The target is the large subunit of exodeoxyribonuclease 7 from Candidatus Saccharibacteria: MAESPKYSVSDFIAVANHALDYTFPDCVVYGEVANFNVSQNRWIFFDLKDQESVINCFMVTSSLRTPIENGMKIAVQATPKIFNRSGRFTLTIKQYALIGEGNIKKAYELLKAKLTKEGLFDPARKRNIPANLERIGVISSTQAAGYADFIKIINARWGGLEIRVANTKVQGLGAADQVIRALEFFNQENKVQIIAIIRGGGSKEDLACFDDEKLVRAIAASKIPVITGIGHEIDTSLADLAADVVASTPSNTAEMLSKDKKLEVANLYRQLSRAKLQIERSLDSPKLEVKRNLLRTKQQILNQILRELNQLKSTQKVIENLNPETILKKGYAILKGELKLDSEISIETLDSEISARITQIKSKERNIHD

The starting design is a 63-residue minibinder: MDIDFYVIRIFNPDNDPNAPLVLVFFFNEDGSVEKYQVISDDGPRYFDTLEDALAYIRDYLRR

Co-folded model of the target and the binder:
């Protein structure tokens, strides 16, 4: 028979921790919280238990982003470790999720009360939304239906927006951190006028990341105004409460951020019609009033027409979303010159102007679309 | 872990609200195109090349 290996206490713990790390590099453990304790405002300890067993849990206070109380059922994502100084077998928590809608709702109400006392949701903190949006930031999952709905509405209404997208998770573990990083990036870059957080509908568990304390604080701290289009209007998240504007859906968010092209054209037509009527009323007034006054009225009418054309010109700048520069930024080029064999043409790209000679022309089928 | 950031452009020269699909360009920081996205009733779909995106569009429009 072989004799058993000898270990010092420290060596045995090191070997045991190595075996634990190999066996459980990352695991999820379910249970009920007991003996929840905050030490030195830095460290959190509690027990995670079931019918037969208990295990100690540890995390730093900065990881407590959703309230935990004794008696709550939770799932922890953690790594097991034996602490050298105590010999205690402990789960070091990376992330956690509450189990059950009752616990989620309770944690929501506790955090809402806390942040309300701090003034995070006060109307006085809300930022003003720019009247003429040209550059927007979007935080969403670009493979999700909510994002697709948003893009379809923007496409249908007004294509003049410059859109910067942060592709993030918008549900589950890690989603809050990704949205926070996206918020920080847009604020640091400072190239957008508003940040839209977009997520379609889902269960309370799916949307729980929008009740994350750090995310809510990041929204409140943003220098750039924030609009949310998260889920259903009835289910208000804490992120919604911190936001400057709340839209009921991703589609509604797109409607709020863009102008309706047909409505804008109709408004311009009405403005021109009113100006025309006012000019006609000025001319009708005199009949045979004084010829001198007629000359003044003509000058006043010209000045009024010039003012209305300047207003139209200002609105046309908003409509010129299809200008050549927008097309060049998409990677297309602008051709100038006669399109025939042996013609010299100029090609304007975003960065270059190219002279070329046409050596071949082929017809192609007609494009489909209106 | 990583978050991807893009500047996007919606290819919509006519702002047609009845367009059966939308083509989206995703740009890298250096201004090159990273990928293409087509949004249709089948949902969002990515393509590595413009040729593949246009082939998908052509086939979709023939349905």
């Amino acid at each position: 028979m072989a004799e058993s290996p000898k270990y010092s206490v420290s060596d045995f713990i090191a070997v045991a921790n190595h075996a634990l790390d190999y066996t459980f590099p990352d695991c999820v453990v379910y249970g009920e919280v007991a003996n929840f304790n905050v030490s030195q405002n830095r460290w959190i300890f509690f027990d995670l238990k079931d019918q037969e067993s208990v295990i100690n849990c540890f995390m730093v206070t900065s990881s407590l982003r959703t309230p935990i109380e004794n008696g709550m059922k939770i799932a922890v994502q953690a790594t097991p470790k034996i602490f050298n100084r105590s010999g205690r077998f402990t789960l070091t928590i990376k992330q956690y999720a509450l189990i059950g809608e009752g616990n989620i709702k309770k944690a929501y109400e506790l955090l809402k009360a806390k942040l309300t006392k701090e003034g995070l949701f006060d109307p006085a903190r809300k930022r003003n939304i720019p009247a003429n949006l040209e550059r927007i930031g979007v935080i969403s999952s670009t493979q999700a239906a909510g994002y697709a709905d948003f893009i379809k509405i923007i496409n249908a209404r007004w294509g003049g927006l410059e859109i910067r997208v942060a592709n993030t998770k918008v549900q589950g573990l890690g989603a809050a951190d990704q949205v926070i990083r996206a918020l920080e990036f847009f604020n640091q870059e400072n190239k957008v006028q508003i940040i839209a957080i977009i997520r379609g509908g889902g269960s309370k568990e799916d949307l729980a990341c929008f009740d994350d304390e750090k995310l809510v604080r990041a929204i409140a701290a943003s220098k750039i105004p924030v609009i949310t289009g998260i889920g259903h209007e009835i289910d208000t998240s804490l992120a919604d409460l911190a936001a400057d504007v709340v839209a009921s859906t991703p589609s509604n968010t797109a409607e709020m951020l863009s102008k309706d092209k047909k409505l804008e054209v109709a408004n311009l037509y009405r403005q021109l019609s009113r100006a025309k009527l006012q000019i006609e009323r000025s001319l009708d007034s005199p009949k045979l009033e004084v010829k001198r006054n007629l000359l003044r009225t003509k000058q006043q009418i010209l000045n009024q027409i010039l003012r209305e054309l300047n207003q139209l010109k200002s609105t046309q700048k908003v409509i010129e979303n299809l200008n050549p520069e927008t097309i060049l930024k998409k990677g297309y080029a602008i051709l100038k010159g006669e399109l025939k064999l042996d013609s010299e043409i100029s090609i304007e790209t975003l960065d270059s102007e190219i002279s070329a000679r046409i050596t071949q022309i082929k017809s192609k089928e007609r494009n489909i679309h209106d | 872990m990583d978050i991807d950031f893009y500047v996007i452009r919606i290819f919509n020269p006519d702002n047609d609200p009845n367009a059966p699909l939308v083509l989206v360009f995703f740009f890298n920081e250096d201004g090159s195109v990273e990928k293409y996205q087509v949004i249709s009733d089948d949902g969002p779909r990515y393509f590595d090349t413009l040729e593949d995106a246009l082939a998908y569009i052509r086939d979709y429009l023939r349905r």

The binder's first strand pairs, backbone to backbone, with the target strand running from I163 to N167. Flanking that strand are two helical stretches of the target, one bearing I151, I154 and N155, the other Q178, A182 and F185. The target loop holding T142 and Q143 meets the binder's later strands.

Every structure and outcome here is a computed prediction, and nothing has been measured in an assay. Each step mutates the running best, which at first is the starting design. Mutations are always in the binder, and the residues they touch are the target's.

Problem 1. D4E and F5Y alter the first strand, where D4 forms a backbone hydrogen bond with N167 and F5 rests on A166, A182 and F185. Is this variant predicted to be worse at binding than the running best?

Solution. No, it is about equivalent, and is not kept. E4 gains another hydrogen bond to N167, while Y5 loses A182. The pose shifts, bringing the binder's E29 near the like-charged target residue E189. Gains and losses may cancel.

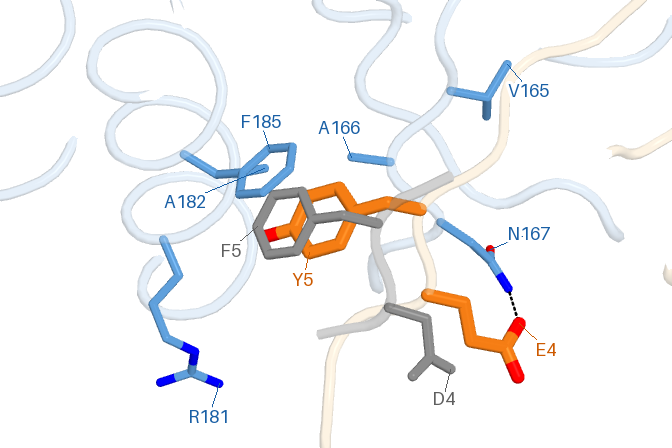
D4E and F5Y near target residues A166, N167, A182 and F185, with old side chains gray, new ones orange and the target's blue. Each close-up shows one of several predicted models, with close polar atoms joined by dashes; some don't hold up in repeat predictions, and the text doesn't count them.

Problem 2. F26L and F27E change the second strand. F26 lies against T142, and F27 has no steady contact. Is predicted binding tightened or loosened?

Solution. Seemingly neither, so the running best stays. L26 only grazes Y147, and E27 makes no lasting contact. In the shifted pose, the binder's I3 reaches A166 and its E29 forms salt bridges with R164 and K191, perhaps offsetting the lost packing.

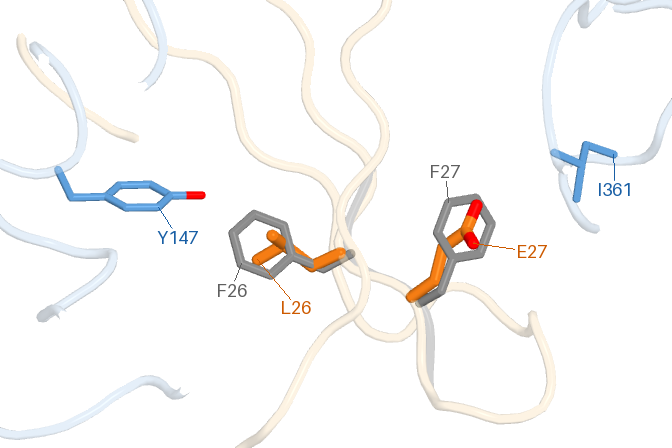
An overlay of F26L and F27E, with target residues Y147 and I361.

Problem 3. I8K replaces a first-strand residue that pairs with the backbone of I163 and packs against I163 and V165. D14N changes a loop residue with no steady contact. Would they leave the binder binding any differently?

Solution. Yes, much more weakly by prediction. No reliable pose emerges, and the variant is dropped. The likelier cause is K8, since burying a charge among hydrophobic side chains is costly, though D14N is not tested separately.

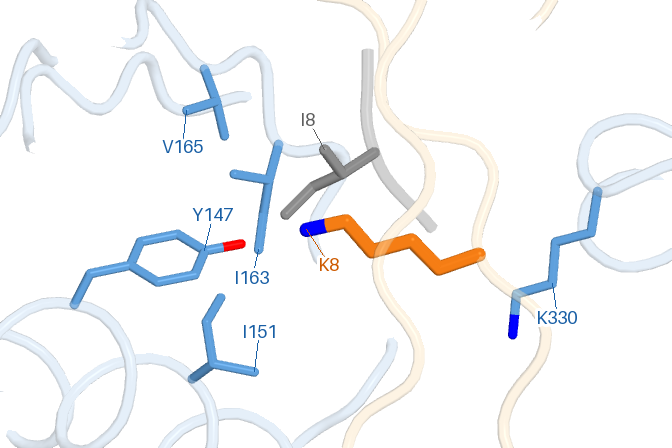
An overlay of I8K, with target residues I151, I163 and V165.

Problem 4. F5N changes the ring resting on A166, A182 and F185. It comes with D14G in a loop and F25W in the second strand, both at positions without steady contacts. Might this variant be expected to bind more poorly?

Solution. Yes, far poorer binding is expected, and it is discarded with no trustworthy pose. A small, polar asparagine probably cannot cover the patch as phenylalanine or tyrosine does. The other mutations could also disturb the fold.

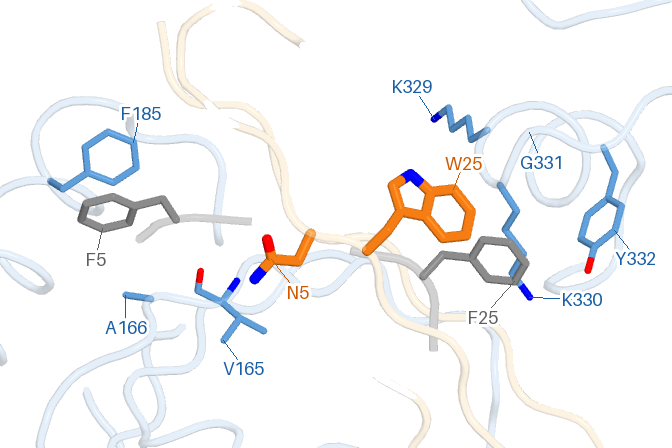
An overlay of F5N and F25W, with target residues including A166, F185 and Y332.

Problem 5. A19R changes a loop residue with no steady contact, F26Y the ring against T142, and I39F a third-strand residue nestled against A148, I151 and K152. If we swap in this variant, does the modelled binder hold on any differently?

Solution. Yes, it is predicted to lose hold badly, with no dependable pose, and is set aside. A rigid ring at position 39 may not fit against the helix, but the blame cannot be divided.

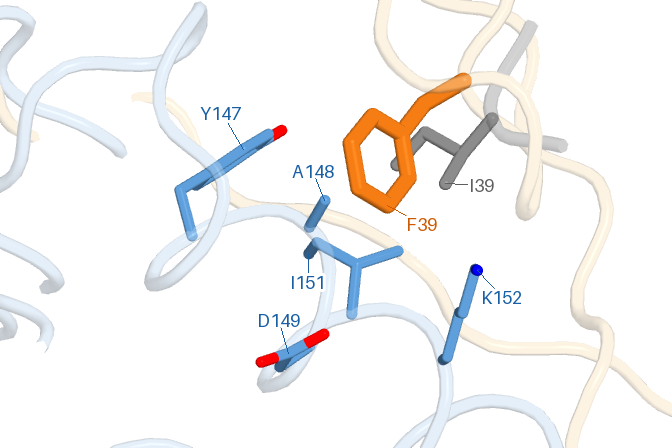
An overlay of I39F, with target residues A148, I151 and K152.

Problem 6. D4E, at the backbone pairing with N167, joins I10V and I39D. I10, in the first strand, touches I151, I154 and N155, while I39 touches A148, I151 and K152. Is this variant predicted to be worse at binding?

Solution. Yes, far worse; it cannot be placed with confidence and is dropped. D4E was tolerated in step 1, so suspicion falls on the others. Shortening one isoleucine and replacing the other with a charge plausibly strips the hydrophobic cover from I151.

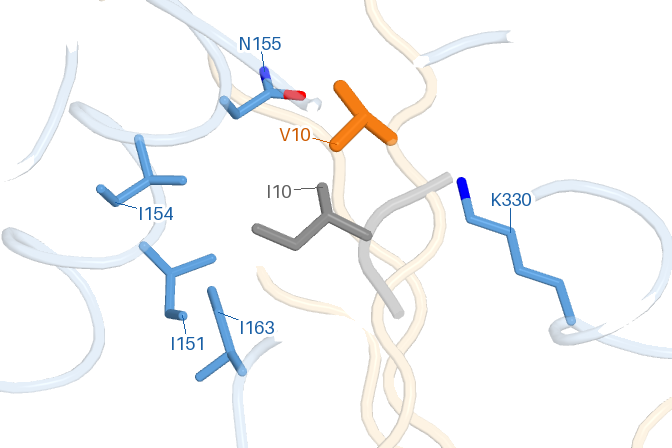
An overlay of I10V, with target residues I151, I154 and N155.

Problem 7. I3Y changes a loop residue lying against T168, Q178 and R181, and F11V a first-strand residue without steady contacts. Y46R replaces a fourth-strand ring that hydrogen-bonds to T142 and rests on Q143. Is modelled binding tightened or loosened?

Solution. Greatly loosened, by the look of it, so the running best stands. With no credible pose, the cause is uncertain. Tyrosine may be too bulky at position 3, and arginine may be a poor substitute for the ring at 46.

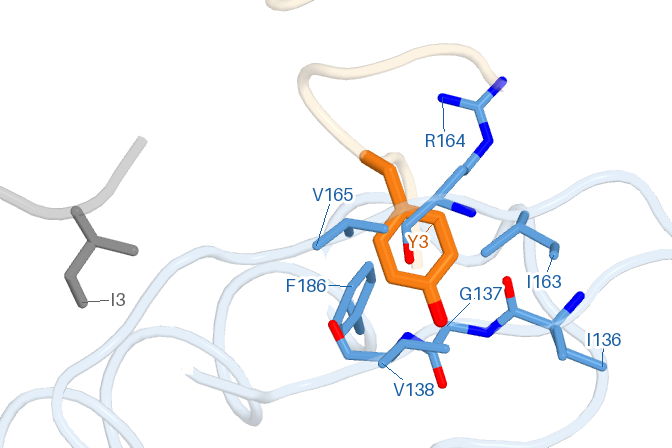
An overlay of I3Y, with target residues including I163, V165 and F186.

Problem 8. N12Q lengthens a loop residue hydrogen-bonded to N155. I39E changes the contact with A148, I151 and K152, and L61F a helix residue with no steady contact. Would predicted binding differ from the running best?

Solution. Yes, it is far weaker, without a convincing pose, and the variant is not kept. Glutamate might in principle pair with K152, but this is another setback involving position 39, suggesting that isoleucine's shape and nonpolar surface matter more.

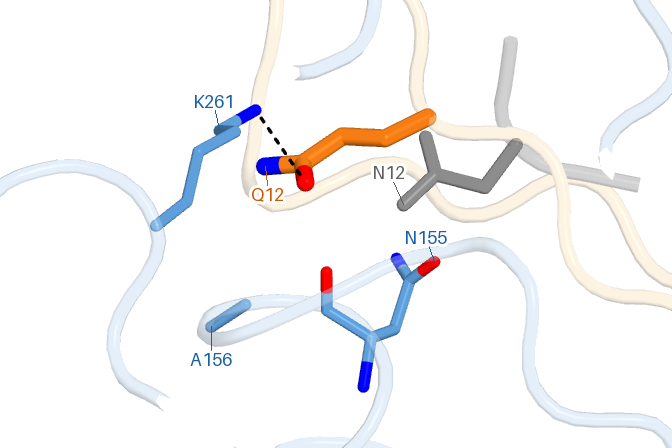
N12Q near target residues N155 and A156.

Problem 9. F11Y is combined with F26L and F27E. Of these strand residues, only F26 has a steady contact, with T142. Might the variant be expected to bind more poorly?

Solution. No; binding should be similar, and nothing is carried forward. Y11 just brushes T326, and L26 brushes Y147. As in step 2, the pose shifts and the binder's I3 and E29 reach A166 and R164, respectively. The added hydroxyl seems to matter little.

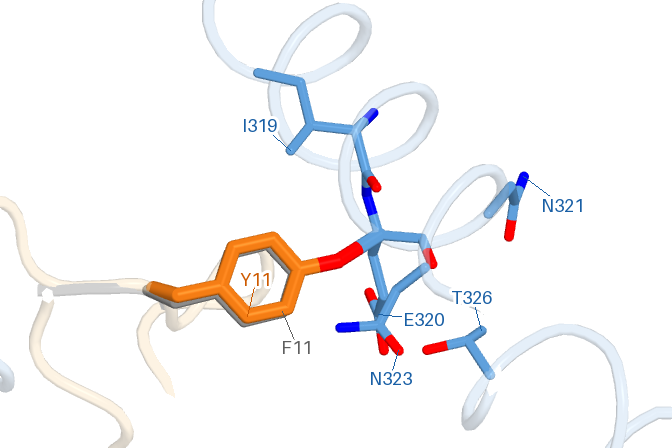
An overlay of F11Y, with target residues N323 and T326.

Problem 10. I3N changes the loop residue against T168, Q178 and R181, and P17E a loop proline touching A156. With these swapped in, does the modelled binder hold on any differently?

Solution. Yes, its predicted hold is far weaker, no pose is reliable, and it is discarded. Asparagine is close to isoleucine in size but polar, so lost nonpolar packing is a plausible cause. Removing proline may also loosen its loop.

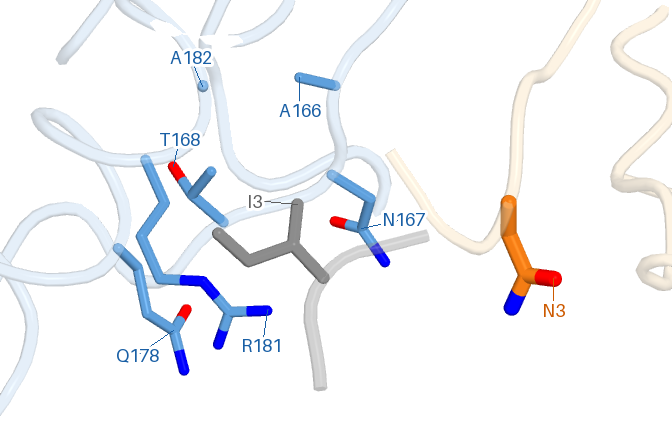
An overlay of I3N, with target residues T168, Q178 and R181.

Problem 11. M1F and D2P change the binder's tip, where M1 grazes Q178 and R181 and D2 grazes Q178. F27Y alters a strand residue without steady contacts. Is this variant predicted to be worse at binding?

Solution. No, it is roughly equivalent, and the running best remains. F1 makes a backbone hydrogen bond to R181, P2 grazes R181, and Y27 stays uninvolved. The shifted pose puts the binder's E29 near E189. The tip appears tolerant of change.

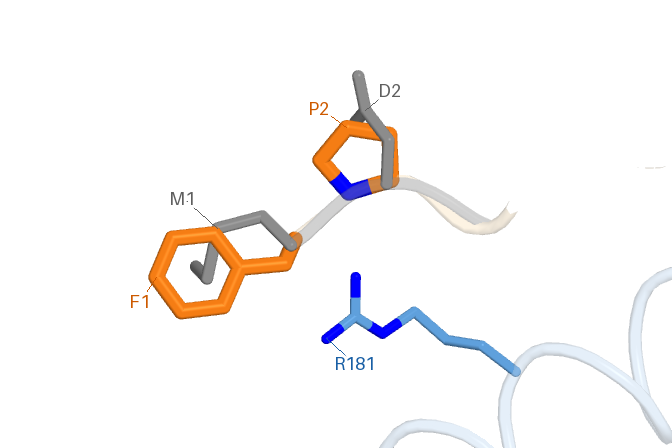
An overlay of M1F and D2P, with target residue R181.

Problem 12. M1V changes the tip that grazes Q178 and R181, D4E the strand residue paired with N167, and L61K a helix residue without steady contacts. Is predicted binding tightened or loosened?

Solution. Greatly tightened, by the look of it, and this becomes the running best. V1 packs against D177 and Q178, E4 adds a hydrogen bond to N167, and the shifted binder's F11 meets V318. K61 makes no steady contact, though lysine may suit a helix surface. No single mutation earns the credit: the same E4 bond came with no net gain in step 1.

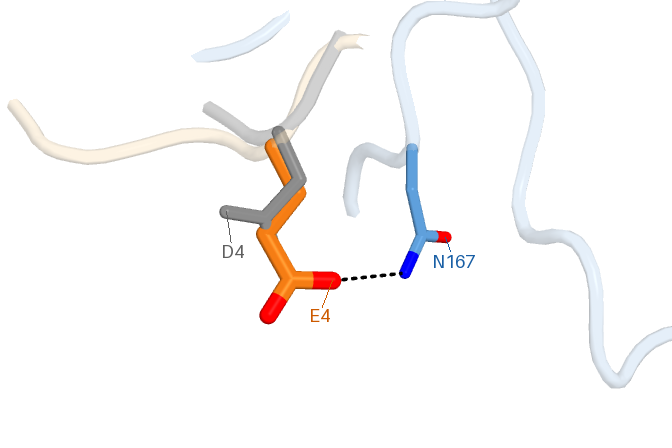
An overlay of D4E, with target residue N167.

Problem 13. V1E and F11R put charges where V1 touches D177 and Q178 and F11 now touches T315 and V318. Would they leave the binder binding any differently?

Solution. No, essentially no differently by prediction, and neither is kept. E1 only skims R181, and R11 skims N155. As the pose shifts, the binder's I3 loses A182 and its S40 loses a backbone hydrogen bond to K152. The packing at positions 1 and 11 thus looks dispensable, leaving step 12 only partly explained.

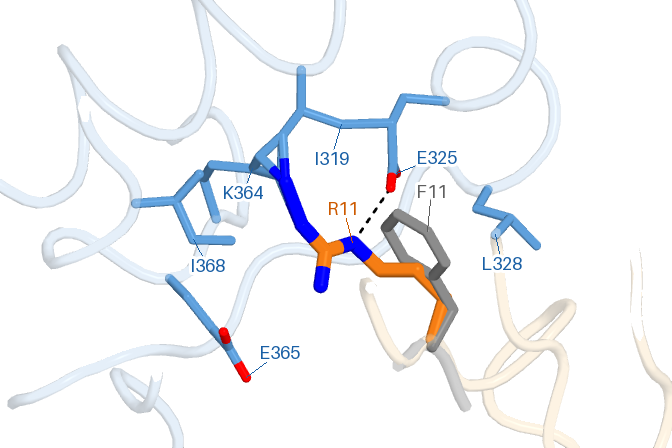
An overlay of F11R, with target residues including I319, E325 and L328.

Problem 14. I3V trims the loop residue now against T168, Q178, R181 and A182. Y46F removes the hydroxyl from the ring that hydrogen-bonds to T142 and rests on Q143. Might this variant be expected to bind more poorly?

Solution. No; it should bind better, and it becomes the running best. In a shifted pose, V3 trades A182 for A166 and keeps its other partners. F46 gives up the hydrogen bond but packs against both T142 and Q143. Compact nonpolar packing probably suits these spots, though neither mutation is tested alone.

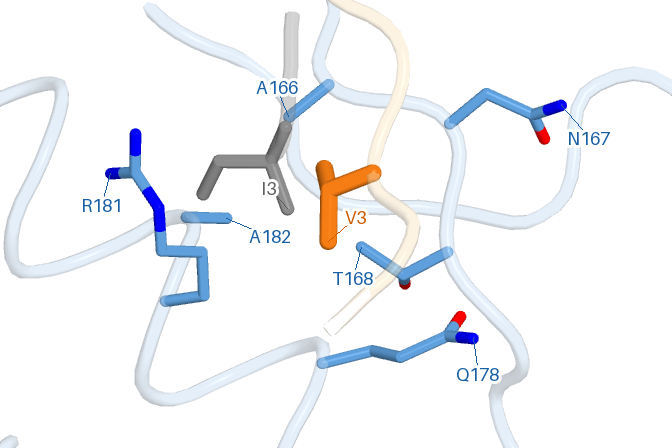
I3V near target residues A166, T168, Q178 and R181.

Problem 15. F5Y changes the ring on A166, A182 and F185, I10L the contact with I151, I154 and N155, and F26Y the ring on T142. If we swap these in, does the modelled binder hold on any differently?

Solution. Not really; the prediction is much as before, and the running best stays. Y5 keeps its partners, L10 loses I154, and Y26 adds a hydrogen bond to Y147. The pose shifts, pulling the binder's V1 off D177 and Q178 and its V3 off R181. The tolerance of F26Y here points toward I39F or A19R in step 5.

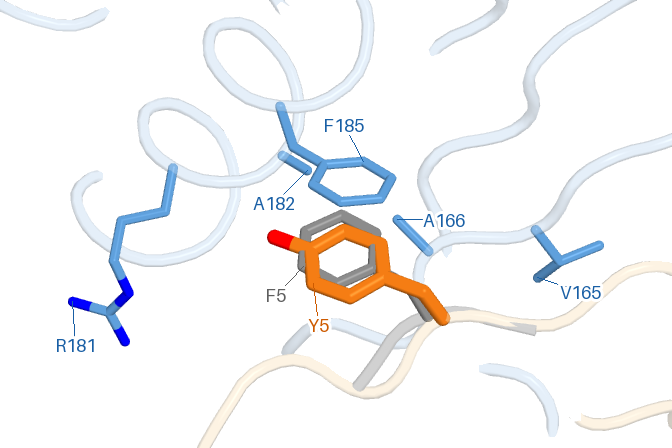
F5Y near target residues A166, A182 and F185.

Problem 16. F5M replaces the ring on A166, A182 and F185, and I8V shortens the residue against I163 and V165. R62I changes a helix residue without steady contacts. Is this variant predicted to be worse at binding?

Solution. Yes, it is worse, and is not kept. M5 exchanges A182 for F186, V8 retains the same partners, and I62 makes no steady contact. In the shifted pose, the binder's F25 meets I319 and its E29 pairs with R164. The contacts do not clearly explain the decline, though methionine and valine may fill the space less snugly.

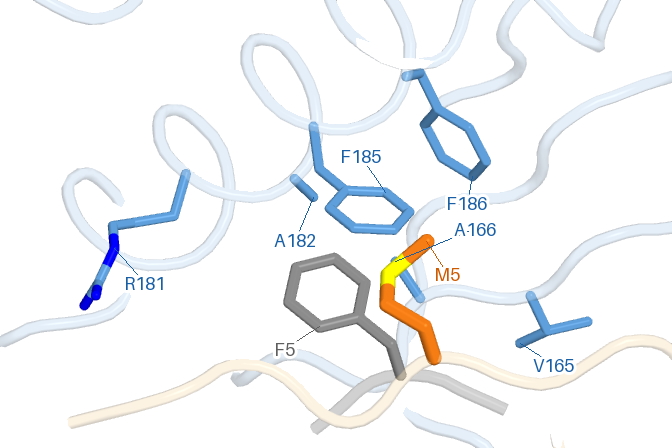
F5M near target residues A166, A182, F185 and F186.

The best design overall comes from step 14. It carries M1V, I3V, D4E, Y46F and L61K, and is predicted to bind far better than the start, with a confidently modelled interface: VDVEFYVIRIFNPDNDPNAPLVLVFFFNEDGSVEKYQVISDDGPRFFDTLEDALAYIRDYKRR

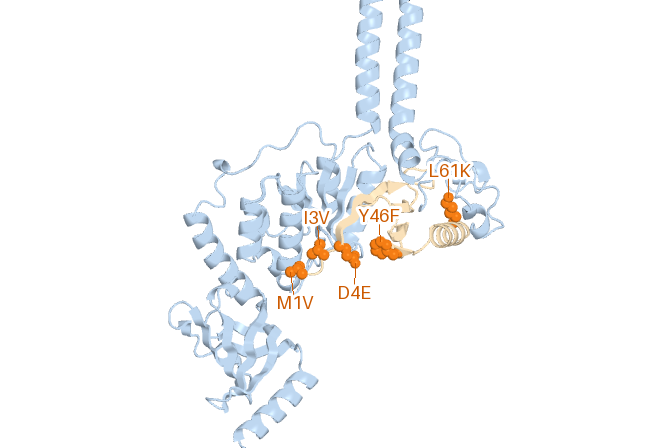
The final complex, with the target pale blue, the binder pale orange and side chains that differ from the start as orange spheres.

For this target, the predictions favor a binder strand whose positions 4, 6 and 8 pair with the backbones of N167, V165 and I163. Around it they favor nonpolar side chains: a compact valine at 3 against A166 and T168, an aromatic ring at 5 on F185, and isoleucine at 8 against I163 and V165. The target's I151 is covered by isoleucine at 39 and isoleucine or leucine at 10. Phenylalanine at 46 suits the T142 loop, where the binder's Q37 hydrogen-bonds to T142 and Y147. Binder positions 1, 11, 26 and 27 look more forgiving.

The predictions argue against a charge at 8 or 39, a bulky ring at 3 or 39, and asparagine at 3 or 5, although each appears only alongside other mutations. Extra hydrogen bonds and salt bridges do not reliably improve predicted binding, so preserve the strand pairing and its hydrophobic packing first.